Side-chain changes in a nanobody designed against a bacterial DUF4440 domain-containing protein

A loop phenylalanine stands out in this site on a bacterial DUF4440 domain-containing protein, with side chains from the nanobody's CDR1 and CDR3 gathered around it. All structures and binding effects described here come from computation, and none has been measured.

Target sequence: MNLKKITSLALLLSFASITSLSAQIKSTSEVFQILKEKDSILFNVGFNTCSTAAFEEIINEDFEFYHDESGVTTSKSSFITAIRDGLCGNKDAFRSRRELIPESLEVFLLKDNGVVYGAIQKGIHRFFERVPGNKENPGSTAKFTHLWVLVANEWKLKRILSYDHTMGNN

Starting nanobody: QVQLQESGGGLVQAGGSLRLSCVASGRTYSNPVRVWFRQAPGKERKFVAAILGTDTNAAESVKGRFTISRDNAKNTVHLQMNSLKPEDTAVYYCHSNYFSGFRPYWGKGTQVTVSS

Structure prediction before any mutation:
Amino acid sequence: MNLKKITSLALLLSFASITSLSAQIKSTSEVFQILKEKDSILFNVGFNTCSTAAFEEIINEDFEFYHDESGVTTSKSSFITAIRDGLCGNKDAFRSRRELIPESLEVFLLKDNGVVYGAIQKGIHRFFERVPGNKENPGSTAKFTHLWVLVANEWKLKRILSYDHTMGNN
Amino acid sequence: QVQLQESGGGLVQAGGSLRLSCVASGRTYSNPVRVWFRQAPGKERKFVAAILGTDTNAAESVKGRFTISRDNAKNTVHLQMNSLKPEDTAVYYCHSNYFSGFRPYWGKGTQVTVSS
């Protein structure tokens, strides 16, 4: 009787669901939605429509961009200049559009003694490219990791990492 | 880093032809956009022609005279320039841009001089 009770309890404990321990915050959380909106402002507005004022507001003064194929951009001003003058100043030659892959975002809070000081935002994005007079073509698809930090109660983008680039079909 | 090197410039009489080449070396990426720009003395740099995969476009001033093409096996882009005019005199620059990397690349240019 006691051995069957122990065995039955052990089987119930064995079938207890393994809870997944994940540090990522839920997509319904306020921070997740704030950072998703800031990503959209940077790319859907800033990059895709060439409205670079958004970069000045959101990008941290101590900024770096790491790309697995084109290297490192070591300053906020260099990053904004490359988009404003390079991409957006050559619209007669070529155009580009960045798309976040739906449902790819994950956000992880960074804490020091229980106080949030930043967040890691991960996702997948792809680029579309065209020469004017032609249809849009798939460019690259990549993983990204963004380091966000709180500065005076505002989320600022401190680091962009873009990696594992693969080319779309041509 | 990507390095772009132009060649094929020179002196030619009006009505003549030249073929420019731009070879990409270093870290090469499949299917980036390739563009020719030109800059006449004292003028702003202007778009000439672009290629992405098989898609092409050219500035109105050179359409029908200039043809851009690429040889992916050699990482080379060509600009065939026919029916050259004195107003085509410029330094011709090869350009490439990696959009996801936000990194423009420029060659050092090749001089084209068209005499009347």

Numbering is sequential along each chain and follows no antibody scheme. The loop residue is target Phe94. Each trial alters the parent sequence, meaning the best nanobody so far.

Trial 1 makes Ala50Tyr in CDR2, where the alanine rests against target Ala93 and Val131. The change is predicted to be very harmful. The nanobody can no longer be placed reliably, probably because a ring cannot fit where a methyl group sat.

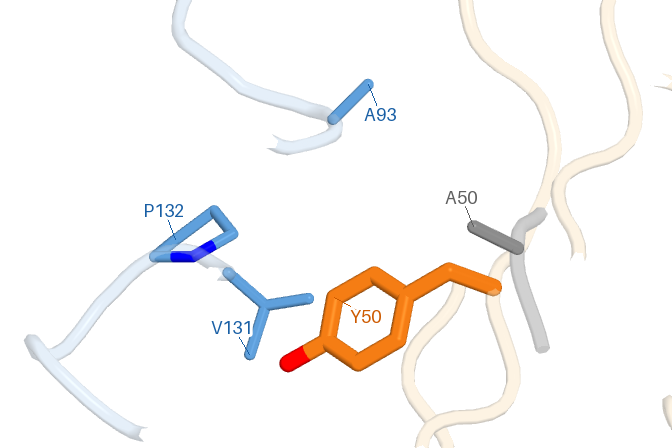
Ala50Tyr beside target Ala93, Val131 and Pro132, with the old side chain gray, the new one orange and target residues blue. Only one of the repeated predictions is pictured each time, with dashes for its possible hydrogen bonds; the text follows the consensus of the predictions, so the two can differ.

Trial 2, Gly101Ser, replaces a CDR3 glycine whose backbone hydrogen-bonds to target His67. Predicted binding is about the same, and the parent sequence stays. Serine touches His67 and bonds to target Ser70, apparently trading one polar contact for another.

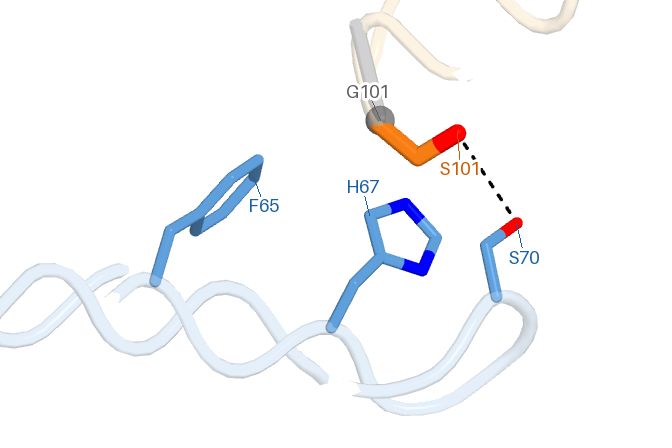
Gly101Ser with target Phe65, His67 and Ser70.

In trial 3, Asn31Asp alters a CDR1 residue with no lasting target contact. It is predicted to be harmless but is not kept. Aspartate also finds no steady partner, so its charge presumably stays solvated.

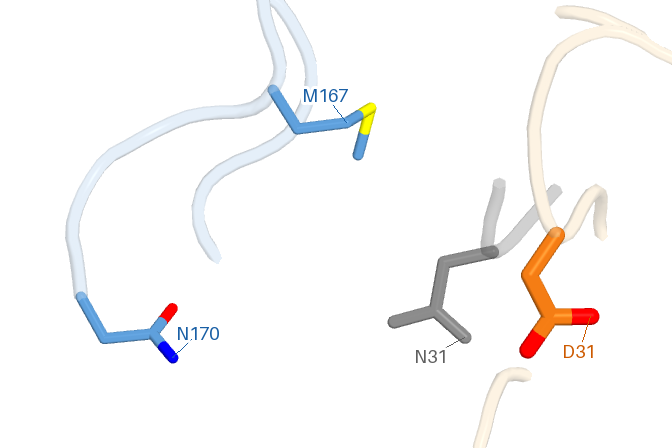
Asn31Asp with target Met167 and Asn170.

Trial 4 combines Val33Ala/Leu52Tyr/Tyr98Met. Val33 in CDR1 contacts target Phe94, Leu52 in CDR2 lies against Glu129 and Arg130, and Tyr98 in CDR3 grazes Glu69. This variant is predicted to bind far more weakly. Ala33 and Tyr52 both meet target Phe94, and Met98 reaches Glu69 and Ser70, but binder Val35 and Ala50 lose Phe94 and Val131, respectively. Disturbed hydrophobic packing is plausible, though no single change can be blamed.

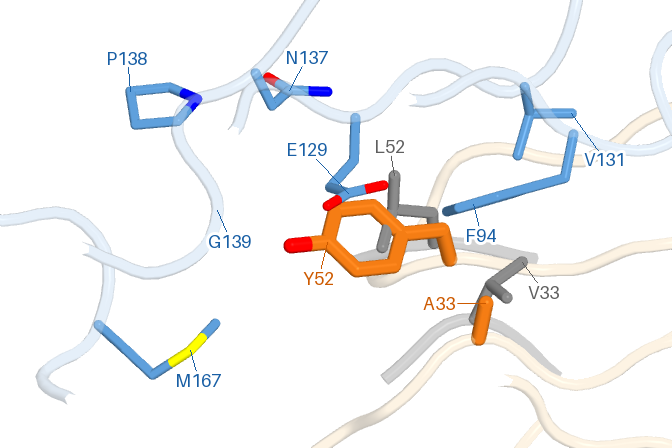
Val33Ala/Leu52Tyr among target Phe94, Glu129 and Val131.

Trial 5 alters CDR3 with Asn97Leu/Phe99Tyr/Ser100Gln. Asn97 touches target Phe94, Phe99 sits among Leu87, Phe94, Ser96 and Glu129, and Ser100 hydrogen-bonds to His67, Ser140 and His165. The set is predicted to be harmless and is not adopted. Leu97 adds target Asn90, Tyr99 moves to His67, Glu69 and Ser70, and Gln100 keeps the Ser140 bond while touching target Phe47 and Phe127. New packing may offset the lost bonds.

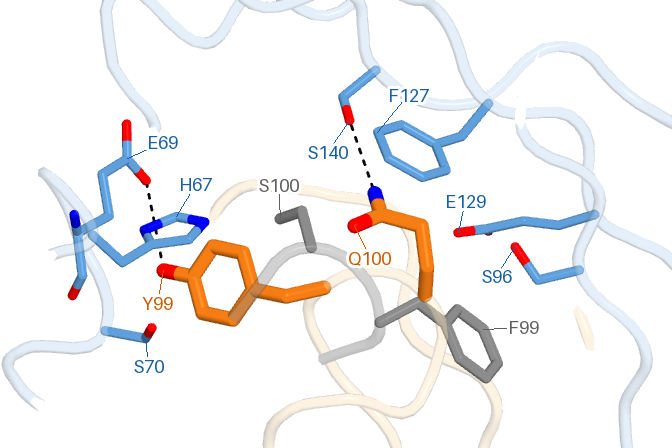
Phe99Tyr/Ser100Gln near target His67, Glu69, Phe127 and Ser140, with the old binder laid onto the new pose.

Trial 6 tests Asp55Leu in CDR2, where aspartate touches target Asn134 and hydrogen-bonds to Asn137. The nanobody is predicted to bind more weakly. Leucine retains the Asn134 contact, but its side chain cannot hydrogen-bond, which likely explains the loss.

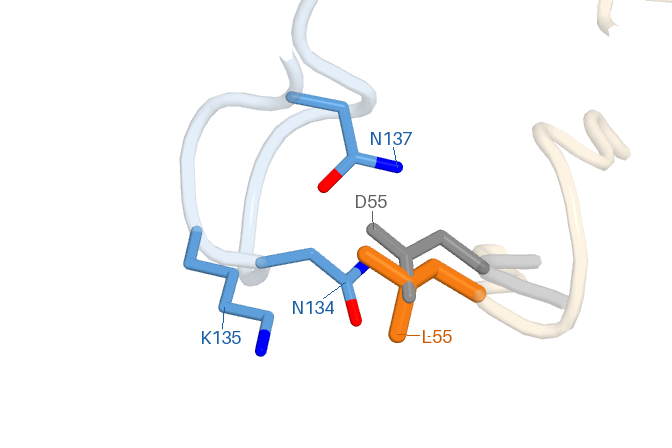
Asp55Leu beside target Asn134, Lys135 and Asn137.

Trial 7 makes Thr56Trp/Asn57Tyr/His95Gln. In CDR2, the Thr56 backbone bonds to target Asn134 and Asn57 to the backbone of Pro132, while His95 in CDR3 leans on Phe94. Together the changes are predicted to be harmful. Tyr57 still touches Pro132, but both bonds disappear, and Trp56 and Gln95 only skim the target. The added bulk seems a poor substitute for those interactions.

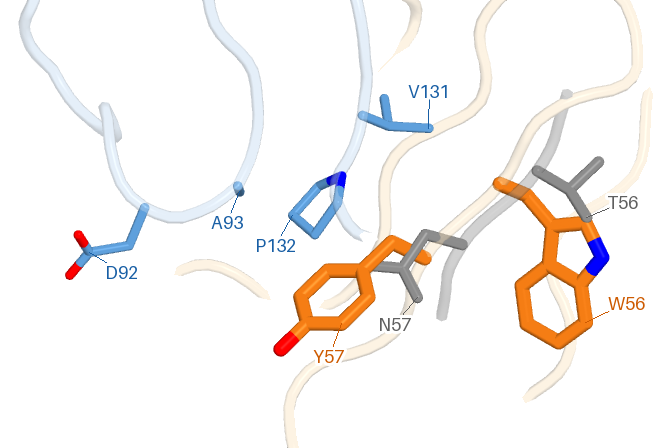
Thr56Trp/Asn57Tyr with target Asp92, Ala93, Val131 and Pro132.

Trial 8 introduces Asn57Met/Asn97Asp/Phe102Tyr. The asparagines engage target Pro132 and Phe94, and Phe102 in CDR3 occupies a pocket formed by target Phe47, Phe65, Phe79 and Ile83. Much weaker binding is predicted. Met57 loses the Pro132 bond, Asp97 gains one to the backbone of target Leu87, and Tyr102 stays in the pocket, reaching Phe43. Burying a hydroxyl may be costly, but so may the lost bond or the new charge.

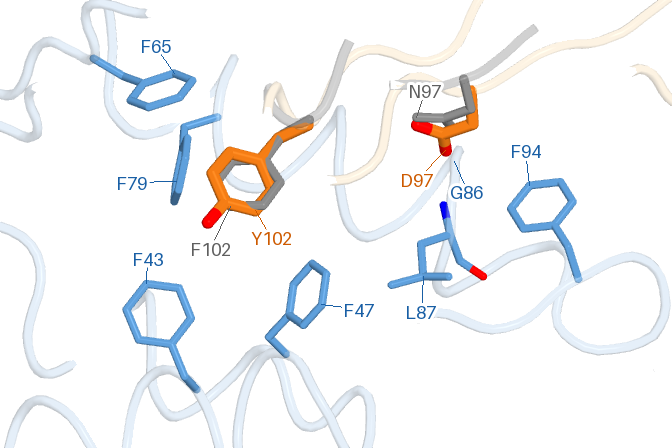
Asn97Asp/Phe102Tyr among target Phe43, Phe47, Phe65, Phe79, Leu87 and Phe94.

Trial 9 is Tyr29Arg/Asn97Ser/Phe99Leu. Tyr29 in CDR1 bonds to the backbone of target Glu69, while Asn97 and Phe99 both contact Phe94. The combination is predicted to be harmless, leaving the parent sequence in place. Arg29 and Ser97 make only glancing contact, and Leu99 keeps target Phe94, Ser96 and Glu129, suggesting that neither original ring is essential.

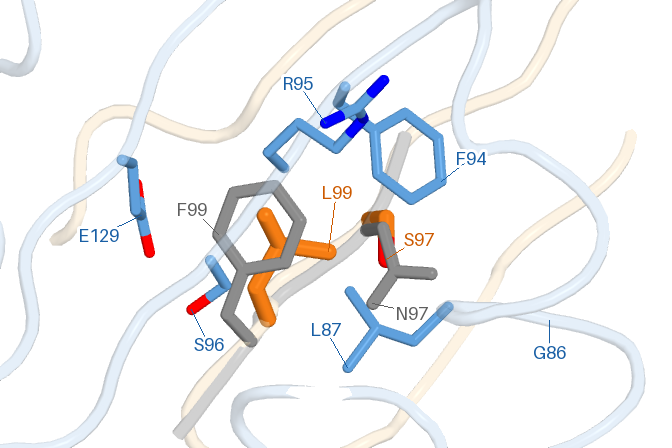
Asn97Ser/Phe99Leu with target Leu87, Phe94, Ser96 and Glu129.

Trial 10, Gly101Asn, returns to the glycine bonded to target His67. Predicted binding hardly moves, and the change is dropped. Asparagine lies against target His67 and Ser70, perhaps compensating for the lost backbone bond.

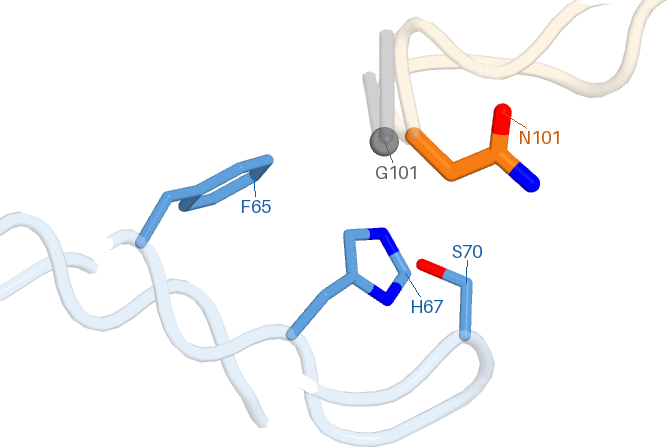
Gly101Asn with target Phe65, His67 and Ser70.

Trial 11 joins Asn31His/Leu52Asp/Phe102Tyr. Asn31 has no steady partner, Leu52 contacts target Glu129 and Arg130, and Phe102 fills the aromatic pocket. The set is predicted to be severely harmful, and no dependable binding arrangement emerges. Asp52 might repel Glu129, and Tyr102 might again bury a hydroxyl, but there are no contacts to confirm either.

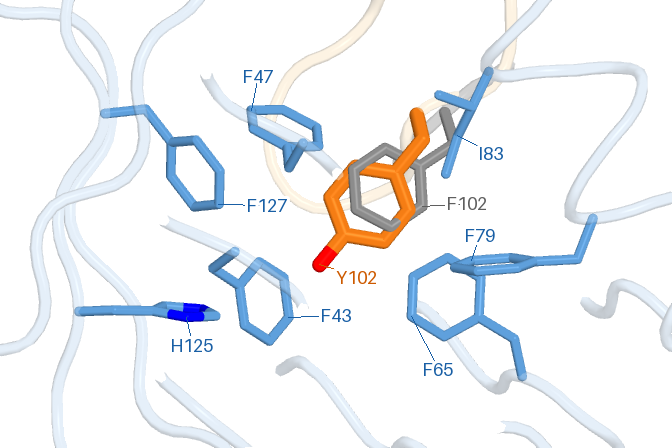
Phe102Tyr among target Phe43, Phe47, Phe65, Phe79 and Ile83.

In trial 12, Leu52His alone replaces the leucine beside target Glu129 and Arg130. The variant is predicted to bind more weakly. Histidine merely brushes target Glu129, Val131 and Asn137, and binder Ala50 loses Val131. An aliphatic side chain seems to fit this strand better, consistent with the trials containing Tyr52 and Asp52.

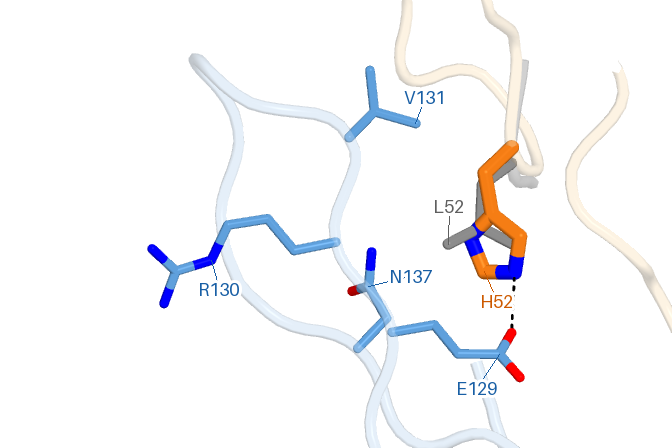
Leu52His beside target Glu129, Arg130, Val131 and Asn137.

Trial 13, Phe99Ala, removes the ring lying among target Leu87, Phe94, Ser96 and Glu129. The change is predicted to be helpful and enters the parent sequence. Alanine itself makes only light contact, but binder Ser30, Asn97 and Tyr98 gain target Met167, Gly86 and Ser70, respectively. A side chain much smaller than leucine or tyrosine may let the loops settle differently.

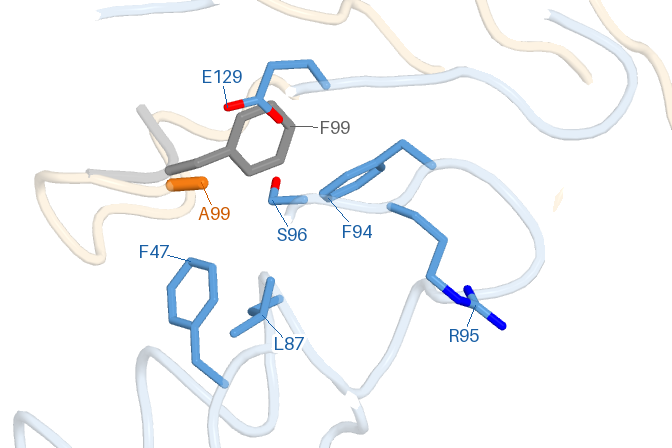
Phe99Ala with target Leu87, Phe94, Ser96 and Glu129.

Trial 14 applies Tyr98Lys to a tyrosine that now touches target His67 and Ser70 and bonds to Glu69. It is predicted to be harmless and is not retained. Lysine only grazes target Glu129 and Ser140, but gains elsewhere, including binder Ala50 against target Ala93, may balance the loss.

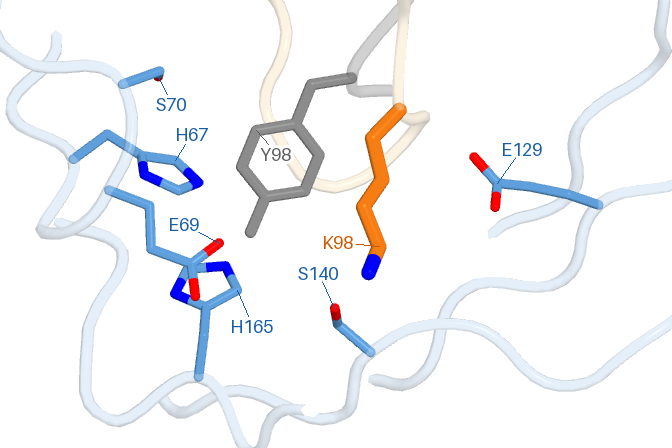
Tyr98Lys with target His67, Glu69, Glu129 and Ser140.

Trial 15 combines Val33Ile/Tyr98Lys/Pro104Asp. Val33 touches target Phe94, Tyr98 bonds to Glu69, and Pro104 in CDR3 rests on Ala82, Asp85 and Gly86. This variant is predicted to bind more tightly and becomes the parent sequence. Ile33 spans target Phe94 and Glu129, whereas Lys98 and Asp104 make only faint contacts. Because Tyr98Lys alone is neutral, the gain probably needs at least one of the other changes. Fuller packing by isoleucine is plausible but is not tested separately.

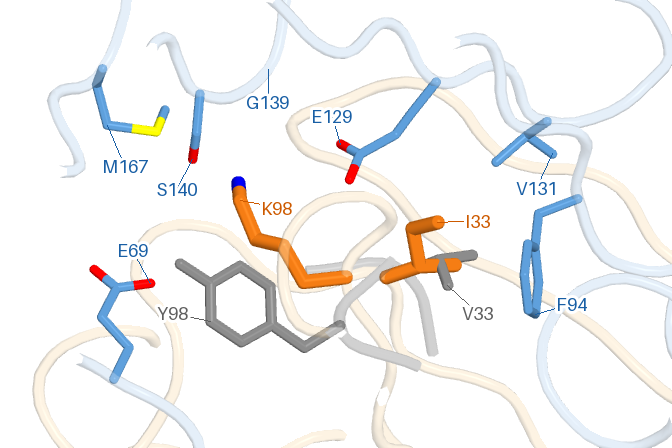
Val33Ile/Tyr98Lys with target Glu69, Phe94, Glu129 and Ser140.

The best design overall carries Val33Ile/Tyr98Lys/Phe99Ala/Pro104Asp: QVQLQESGGGLVQAGGSLRLSCVASGRTYSNPIRVWFRQAPGKERKFVAAILGTDTNAAESVKGRFTISRDNAKNTVHLQMNSLKPEDTAVYYCHSNKASGFRDYWGKGTQVTVSS

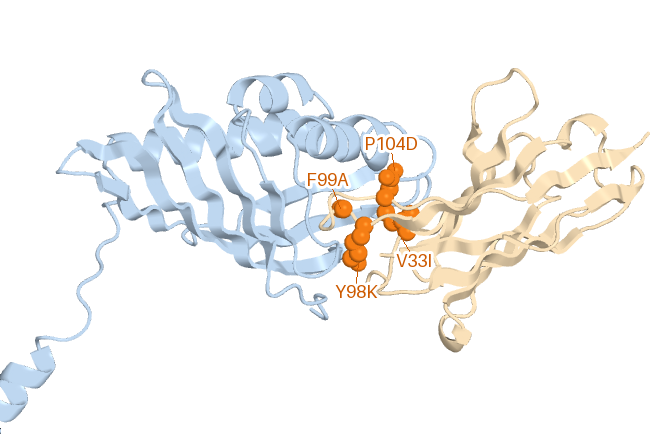
The final complex, with the target pale blue, the binder pale orange and side chains that differ from the start as orange spheres.

The predictions favor a binder that places Phe102 in the target's aromatic pocket and covers target Ala93, Phe94, Glu129 and Val131 with aliphatic side chains: Ile33, Val35, a small Ala50 and Leu52. Hydrogen bonds surround this packing, from binder Asp55 to target Asn137, the Thr56 backbone to Asn134, Ser100 to Ser140, and Arg103 to the loop from Ser70 to Thr73. Alanine is preferred at binder position 99, while positions 31, 98 and 101 tolerate the polar replacements tried singly.

In the binder, the predictions argue against a bulky ring at 50, histidine at 52 and a nonpolar side chain at 55. Tyrosine at 102, tyrosine or aspartate at 52, and larger residues at 56 and 57 also look unfavorable, although that evidence comes only from combined changes.